Researcher: The target is a TNase-like domain-containing protein from Gammaproteobacteria: MTDYHHYRCHVSRVVDGDTVDLVVDLGFRISIDVRVRLAGIDAPERYTEDGKKATARMNELASGITSVRTEKTGKYGRWLATLHDRDGRDINALLVEEGHARLWR

The starting antibody Fv is: VH: EVQLVQSGAEVKKPGASVKVSCKASGYTFTSFYIHWVRQAPGQGLEWIGGITPYDGYAFYRRKFQGRVTMTADTSTSTVYMELSSLRSEDTAVYYCARRLGPNSLSWAYWGQGTLVTVSS VL: DVQVTQSPSSLSASVGDRVTITCRSSISLLTRDGFDALSWYLHKPGKAPQLLIYEGSNRASGVPDRFSGSGSGTDFTLTISSLQPEDFATYYCQQTFGPERTFGQGTKVEIK

Computed backbone of the complex, before any changes:
């Protein structure tokens, strides 16, 4: 069972199709900068043709992303996340539907 | 009731283009992707690509990149698939399809199919 | 690309027979959420395809109990427990794990 935390955020930088830097609002006038990996999906390598397309799509979506649900894998401290836009679209699922990412365990 | 109703059969010459429509009803048009699938005579099913009417973003199977264009018209709840530079092997029945629900990748709702014949 | 291969390509059967069709994937289709990204469709000439099974084993709404999906990972089976006259059709598996949604080549079920 993963404990999920849901926060408002904005994207500060797109790293590639499944990795972004966020500014996350934790409440109480506290914000943090965090790099997250999109949970449950795997985008192609950044420098491949398909990876460039996935990164370009994430750049198009980035300004609309307003919230994150985080989870942590535990072992290496890497944050896994599900991103949503202002209309509630699940960005992780969107990338799979559009063929920019495959499902990943 | 979710319905997808497609345009009628087309006969085209090699080198021409064809534009097939798929009119959606019974659900929120902008909330679901529409995918396109074809079946050539004697062949299996083949995915072509899809489009979200939310913002008109289309994505295509690599085999069709450069020859296919998909568009959506939210005012009529209709998506279009245009295939250009037609060849005889593009003769097929073309279907539009929508996924089962918001968390499913399987396609439960299908249009009736549009036969496109490419002949000299 | 993720490939799926069906067996057999065709079969002949009588009403009332138990029919099994297999689908093998080039990679595991089991997702981290514990479901398999594998669907089964029925297709008759002149009609739209019909979804039978999603996520490896779940029957779609309105699909009779005689249809069942089983297997996980790389090996999947569609079973029709007692074949009916309306079940003579071509059956396709489809993977949705990878970005290009590939179908098996189809299995035609014909009347004996």
């Amino acid at each position: 069972m993963t404990d999920y935390h849901h926060y408002r955020c904005h994207v500060s930088r797109v790293v590639d199709g499944d990795t972004v830097d966020l500014v996350v609002d934790l409440g109480f006038r506290i914000s943090i900068d965090v790099r997250v990996r999109l949970a449950g999906i795997d985008a192609p390598e950044r420098y491949t043709e398909d990876g460039k397309k996935a990164t370009a799509r994430m750049n198009e979506l980035a300004s609309g992303i307003t919230s994150v649900r985080t989870e942590k894998t535990g072992k290496y401290g890497r944050w896994l996340a599900t991103l949503h836009d202002r209309d509630g679209r699940d960005i992780n699922a969107l990338l799979v539907e559009e063929g920019h990412a495959r499902l990943w365990r | 009731e979710v319905q997808l109703v497609q345009s009628g059969a087309e006969v085209k010459k090699p080198g021409a283009s064809v534009k097939v429509s798929c009119k959606a009803s019974g659900y929120t048009f902008t909330s679901f992707y529409i995918h396109w699938v074809r079946q050539a005579p004697g062949q299996g099913l083949e995915w072509i690509g899809g489009i979200t009417p939310y913002d008109g973003y289309a994505f295509y199977r690599r085999k069709f990149q450069g020859r296919v264009t998909m568009t959506a018209d939210t005012s009529t709840s209709t998506v279009y698939m245009e295939l250009s530079s037609l060849r005889s092997e593009d003769t097929a029945v073309y279907y539009c399809a929508r996924r089962l629900g918001p968390n499913s990748l399987s396609w439960a709702y299908w249009g009736q199919g549009t036969l496109v014949t490419v002949s000299s | 690309d993720v490939q799926v291969t069906q067996s057999p390509s065709s079969l002949s059967a009588s009403v009332g027979d138990r029919v099994t069709i297999t689908c093998r994937s080039s990679i595991s289709l089991l997702t981290r959420d514990g479901f398999d990204a594998l669907s089964w469709y029925l297709h008759k000439p002149g009609k739209a395809p019909q979804l039978l099974i999603y996520e490896g084993s779940n029957r779609a709404s309105g699909v009779p109990d005689r249809f069942s999906g089983s297997g996980s990972g790389t090996d999947f089976t569609l079973t029709i427990s007692s074949l009916q006259p309306e079940d003579f059709a071509t059956y396709y598996c489809q993977q949705t794990f990878g970005p290009e949604r590939t179908f098996g080549q189809g299995t035609k079920v014909e009347i004996k």

Modeller: Every structure and every change in binding described here is a computational prediction, not a measurement.

Researcher: The first step is HC Y57Q, numbering sequentially along each chain, with HC and LC marking the antibody's heavy and light chains. What does the tyrosine touch, and how does glutamine compare?

Modeller: This CDR-H2 tyrosine lies against target R57 and E98 and hydrogen-bonds to target H100. With glutamine, predicted binding is weaker, so the start remains the parent sequence. The variant has no reliable bound structure, but glutamine may lack the breadth and reach of the ring.

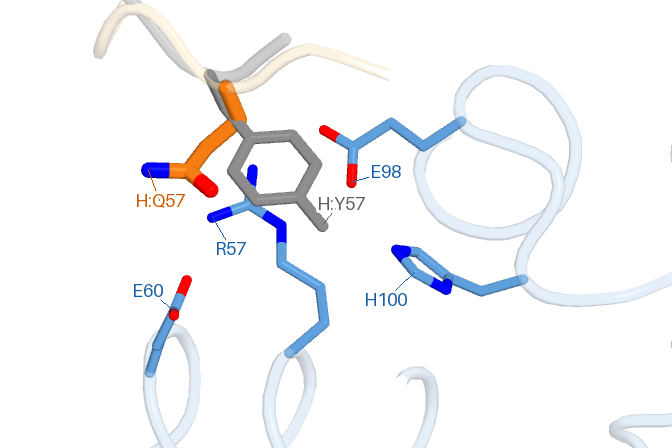
HC Y57Q overlaid on the parent's pose, with the old side chain gray, the new one orange, and target R57, E60, E98 and H100 blue. Dashes in these pictures mark polar contacts in a single prediction; some don't hold up in repeat predictions, and the text doesn't count them.

Researcher: What about HC Y33I, in CDR-H1?

Modeller: The tyrosine rests on E97 and E98 in a target helix and hydrogen-bonds to E98. The variant scores far above the parent sequence and replaces it. Isoleucine keeps the contact with target E97, HC R99 and HC L105 now press against that glutamate too, and HC T52 takes over the hydrogen bond to target E98. The smaller side chain probably lets the surrounding loops settle closer to the helix.

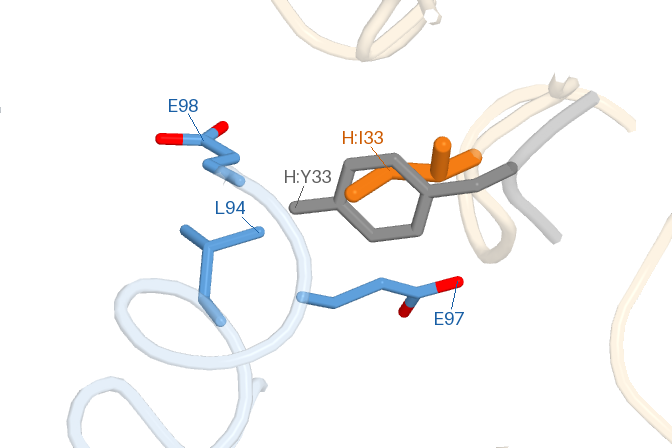
HC Y33I beside target L94, E97 and E98.

Researcher: How does HC Y54W fare?

Modeller: In CDR-H2, this tyrosine touches target loop residues D87 and R89 and hydrogen-bonds to D87. Predicted binding is much weaker, and the mutation is dropped. Tryptophan leaves target D87 to lie against R89 and L94. HC T30, I33 and H35 gain contacts, but the bond from HC T52 to target E98 disappears. The cost may come from that wider rearrangement more than from the ring itself.

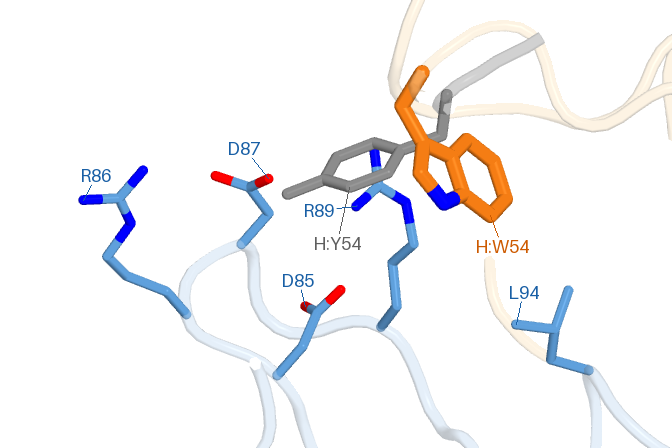
HC Y54W with target D85, D87, R89 and L94.

Researcher: And arginine at the same position, HC Y54R?

Modeller: It replaces the same tyrosine contacts with target D87 and R89. The variant scores about level with the parent sequence, which is kept. Arginine touches both residues and forms salt bridges with target D85 and D87, while HC H35 gains packing against target E97. However, the new positive charge sits near target R89, and repulsion may cancel the benefit.

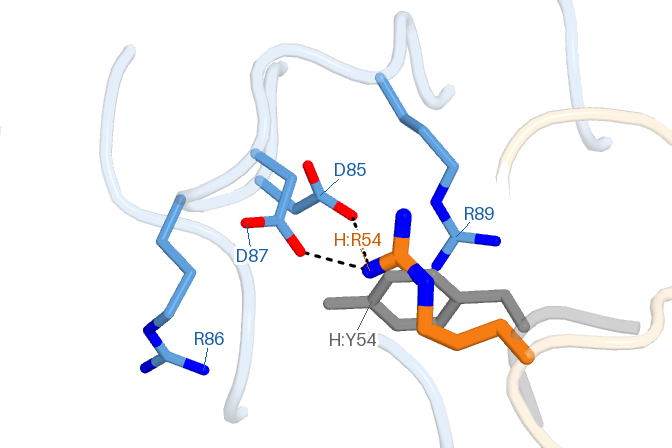
HC Y54R with target D85, R86, D87 and R89.

Researcher: What happens next door with HC D55F?

Modeller: The aspartate forms a salt bridge with target R57. Phenylalanine scores far below the parent sequence, so aspartate stays. The variant cannot be placed on the target with confidence, but a likely cause is the exchange of a complementary charge for a bulky neutral ring.

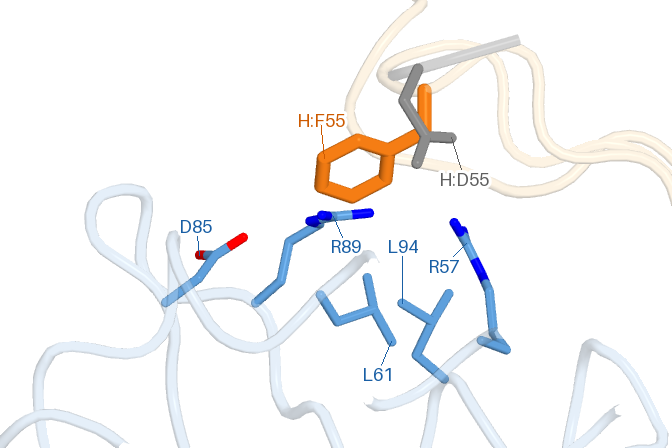
HC D55F overlaid on the parent's pose, near target R57, L61, D85, R89 and L94.

Researcher: What does LC A37F do in CDR-L1?

Modeller: The alanine only grazes target L103. Predicted binding becomes much weaker, and the parent sequence stands. No dependable pose emerges to explain this, though the space may simply be too tight for phenylalanine.

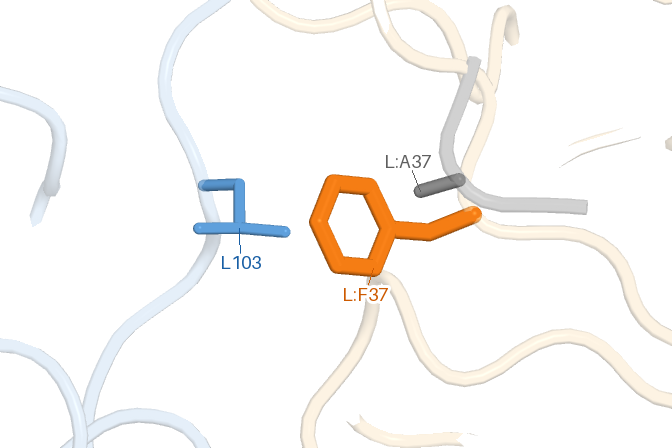
LC A37F near target L103.

Researcher: How about HC Y57R?

Modeller: In the current parent sequence, the tyrosine lies against target R57, E98 and H100, still hydrogen-bonded to the histidine. Arginine scores far below it and is not kept. Its contacts are uncertain, but it plausibly gives up the ring's packing while bringing a positive charge close to target R57.

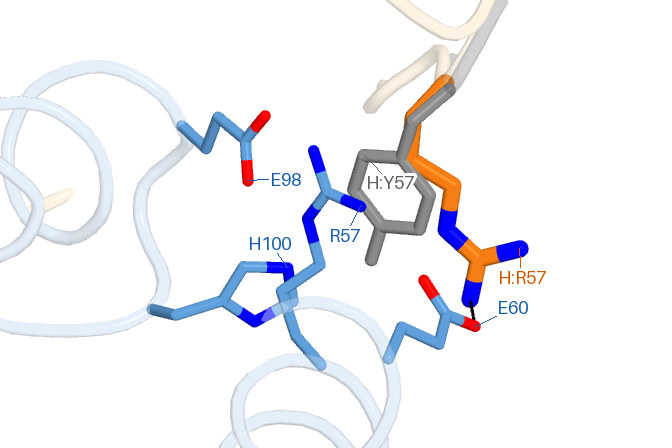
HC Y57R among target R57, E60, E98 and H100.

Researcher: This step pairs LC L30R in CDR-L1 with LC P99R in CDR-L3. What follows?

Modeller: The leucine just brushes target R105, and the proline sits against target G99. Predicted binding is stronger, and both mutations enter the parent sequence. LC R30 still hardly reaches target R105, whereas LC R99 stretches along target G99, H100, A101 and R102, touches P44 and forms a salt bridge with D50. HC R99 loses its packing against target E97. The new CDR-L3 contacts suggest an explanation, but neither mutation is scored alone, so the credit belongs to the pair.

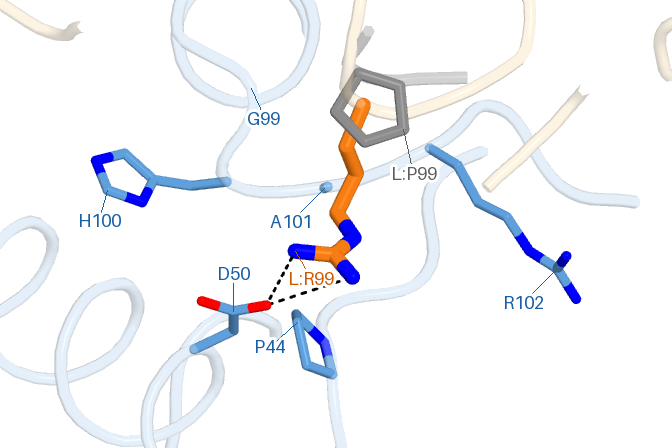
LC P99R with target P44, D50 and G99 through R102.

Researcher: What comes of HC L105F, in CDR-H3?

Modeller: The leucine leans on target E97. Phenylalanine scores above the parent sequence and is carried forward. The ring keeps that contact and adds target A93, V96 and L103, so it probably covers a hydrophobic patch that leucine leaves unfilled.

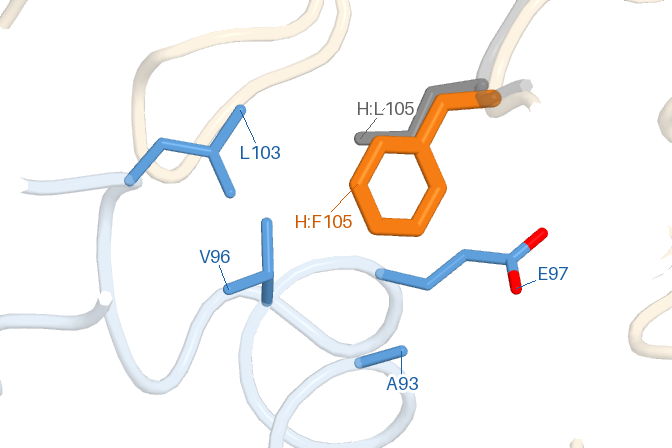
HC L105F beside target A93, V96, E97 and L103.

Researcher: And LC R32Y?

Modeller: This CDR-L1 arginine contacts target A39, G40 and R105 and forms a salt bridge with E71. Predicted binding is essentially unchanged, so arginine stays. Tyrosine loses the salt bridge but keeps target G40 and meets W104, with a hydrogen bond between their backbones. LC F97 also picks up target R105. The gains and losses appear to balance.

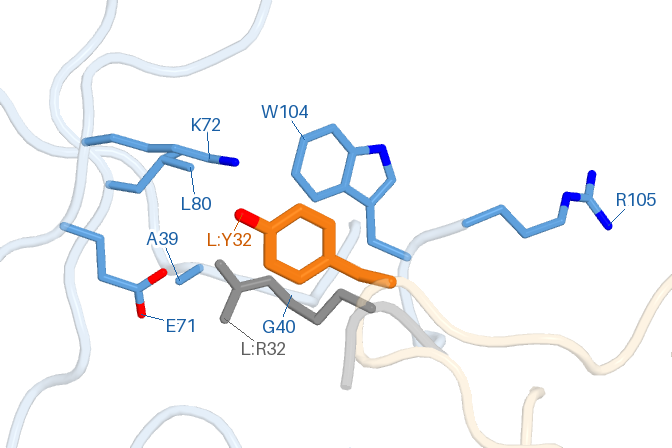
LC R32Y with target A39, G40, E71, W104 and R105.

Researcher: What happens when HC F105N is combined with LC R101Y?

Modeller: The phenylalanine covers target A93, V96, E97 and L103, while the CDR-L3 arginine hydrogen-bonds to the backbone of target V96 and E97. Together the mutations score far below the parent sequence, and neither is kept. No trustworthy bound structure results. Losing either the hydrophobic cover or the backbone bonds could be responsible, and this step cannot separate them.

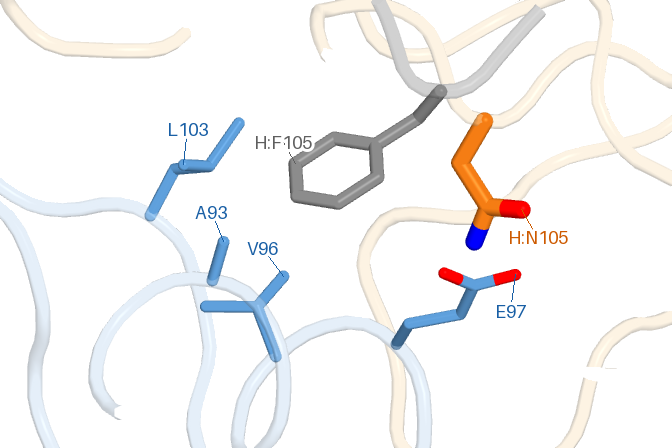
HC F105N near target A93, V96, E97 and L103.

Researcher: How about HC H35N together with LC G98Y?

Modeller: The CDR-H1 histidine touches and hydrogen-bonds to target E97, and the CDR-L3 glycine makes only glancing contact with target V96, A101 and R102. Predicted binding is much weaker for the pair, leaving the parent sequence in place. The variant's placement is uncertain. Asparagine may fall short of the glutamate, or tyrosine may crowd the target loop, but neither can be singled out.

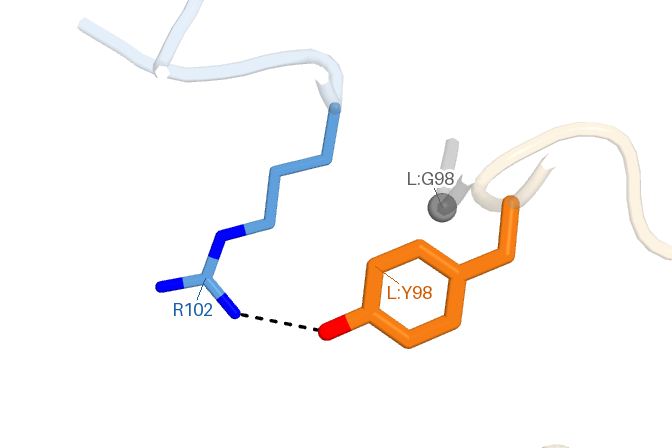
LC G98Y near target R102.

Researcher: What does HC Y57L give?

Modeller: It removes the ring that contacts target R57, E98 and H100. The variant scores below the parent sequence, so tyrosine remains. Leucine still touches target R57 and E98 but loses both the packing and the hydrogen bond with H100. Taken with glutamine and arginine, this suggests that the site prefers a flat ring with a polar tip.

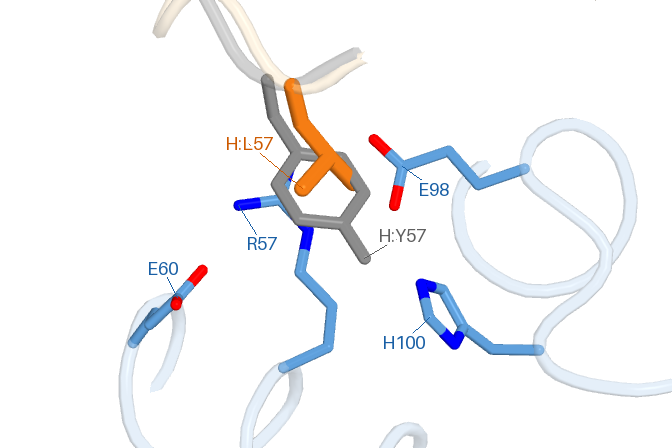
HC Y57L among target R57, E60, E98 and H100.

Researcher: How does HC Y54W compare on the current parent sequence?

Modeller: The tyrosine still touches target D87 and R89 and hydrogen-bonds to D87. This time the variant scores about the same, and the parent sequence is retained. Tryptophan again lies against target R89 and L94, but the bond from HC T52 to target E98 survives. That may be why the same mutation is tolerated in this background.

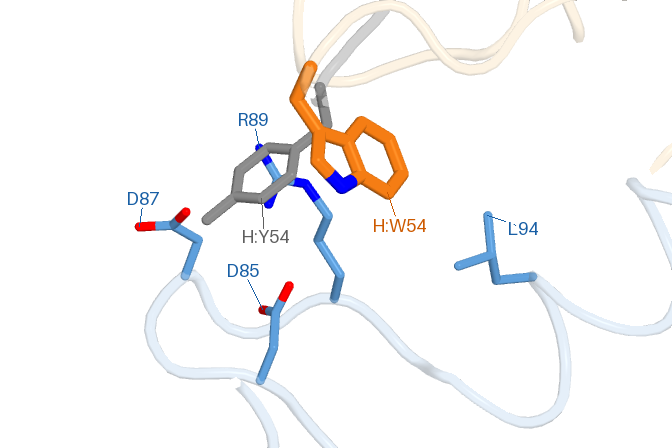
HC Y54W beside target D85, D87, R89 and L94.

Researcher: And LC T96W, in CDR-L3?

Modeller: The threonine lightly touches target V96 and L103. Predicted binding hardly moves, and the mutation is not adopted. Tryptophan settles against target L103 while HC F105 loses contact with it, so one ring seems merely to take over from another.

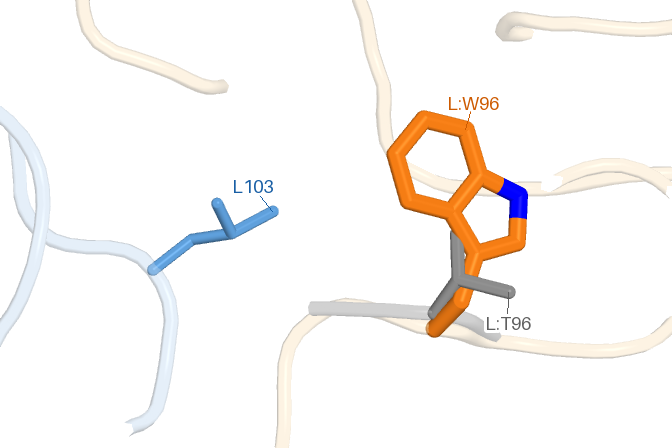
LC T96W near target L103.

Researcher: Which design ranks highest overall?

Modeller: The one carrying HC Y33I, HC L105F, LC L30R and LC P99R. Its predicted binding is much stronger than that of the start, and its interface is modelled with confidence.

Its sequence is: VH: EVQLVQSGAEVKKPGASVKVSCKASGYTFTSFIIHWVRQAPGQGLEWIGGITPYDGYAFYRRKFQGRVTMTADTSTSTVYMELSSLRSEDTAVYYCARRLGPNSFSWAYWGQGTLVTVSS VL: DVQVTQSPSSLSASVGDRVTITCRSSISLRTRDGFDALSWYLHKPGKAPQLLIYEGSNRASGVPDRFSGSGSGTDFTLTISSLQPEDFATYYCQQTFGRERTFGQGTKVEIK

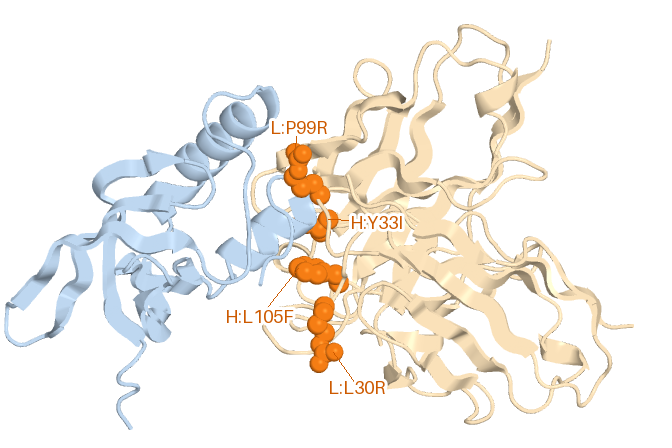
The whole final complex, with the target pale blue, the antibody pale orange and the side chains that differ from the start as orange spheres.

Researcher: What does this target want from a binder?

Modeller: The predictions favor a close fit around target E97 and E98. That means a compact hydrophobic residue at HC 33, hydrogen bonds from HC H35 and T52, a salt bridge from HC R99, and backbone bonds from LC R101. Aromatic rings flank these contacts: HC F105 on the patch of target A93, V96 and L103, LC F97 on L103, HC F59 on the two glutamates, and HC Y57 reaching target H100.

Farther out, they favor complementary charges, with HC D55 facing target R57 and LC R99, introduced alongside LC R30, facing target D50. HC 54 and LC 32 each accept tyrosine or arginine, while tryptophan at HC 54 is neutral at best.

The predictions disfavor replacing HC Y57, putting phenylalanine at HC 55 or LC 37, and both double mutations that remove partners of target E97. Extra bulk seems to help where it reaches uncovered surface without displacing an existing contact.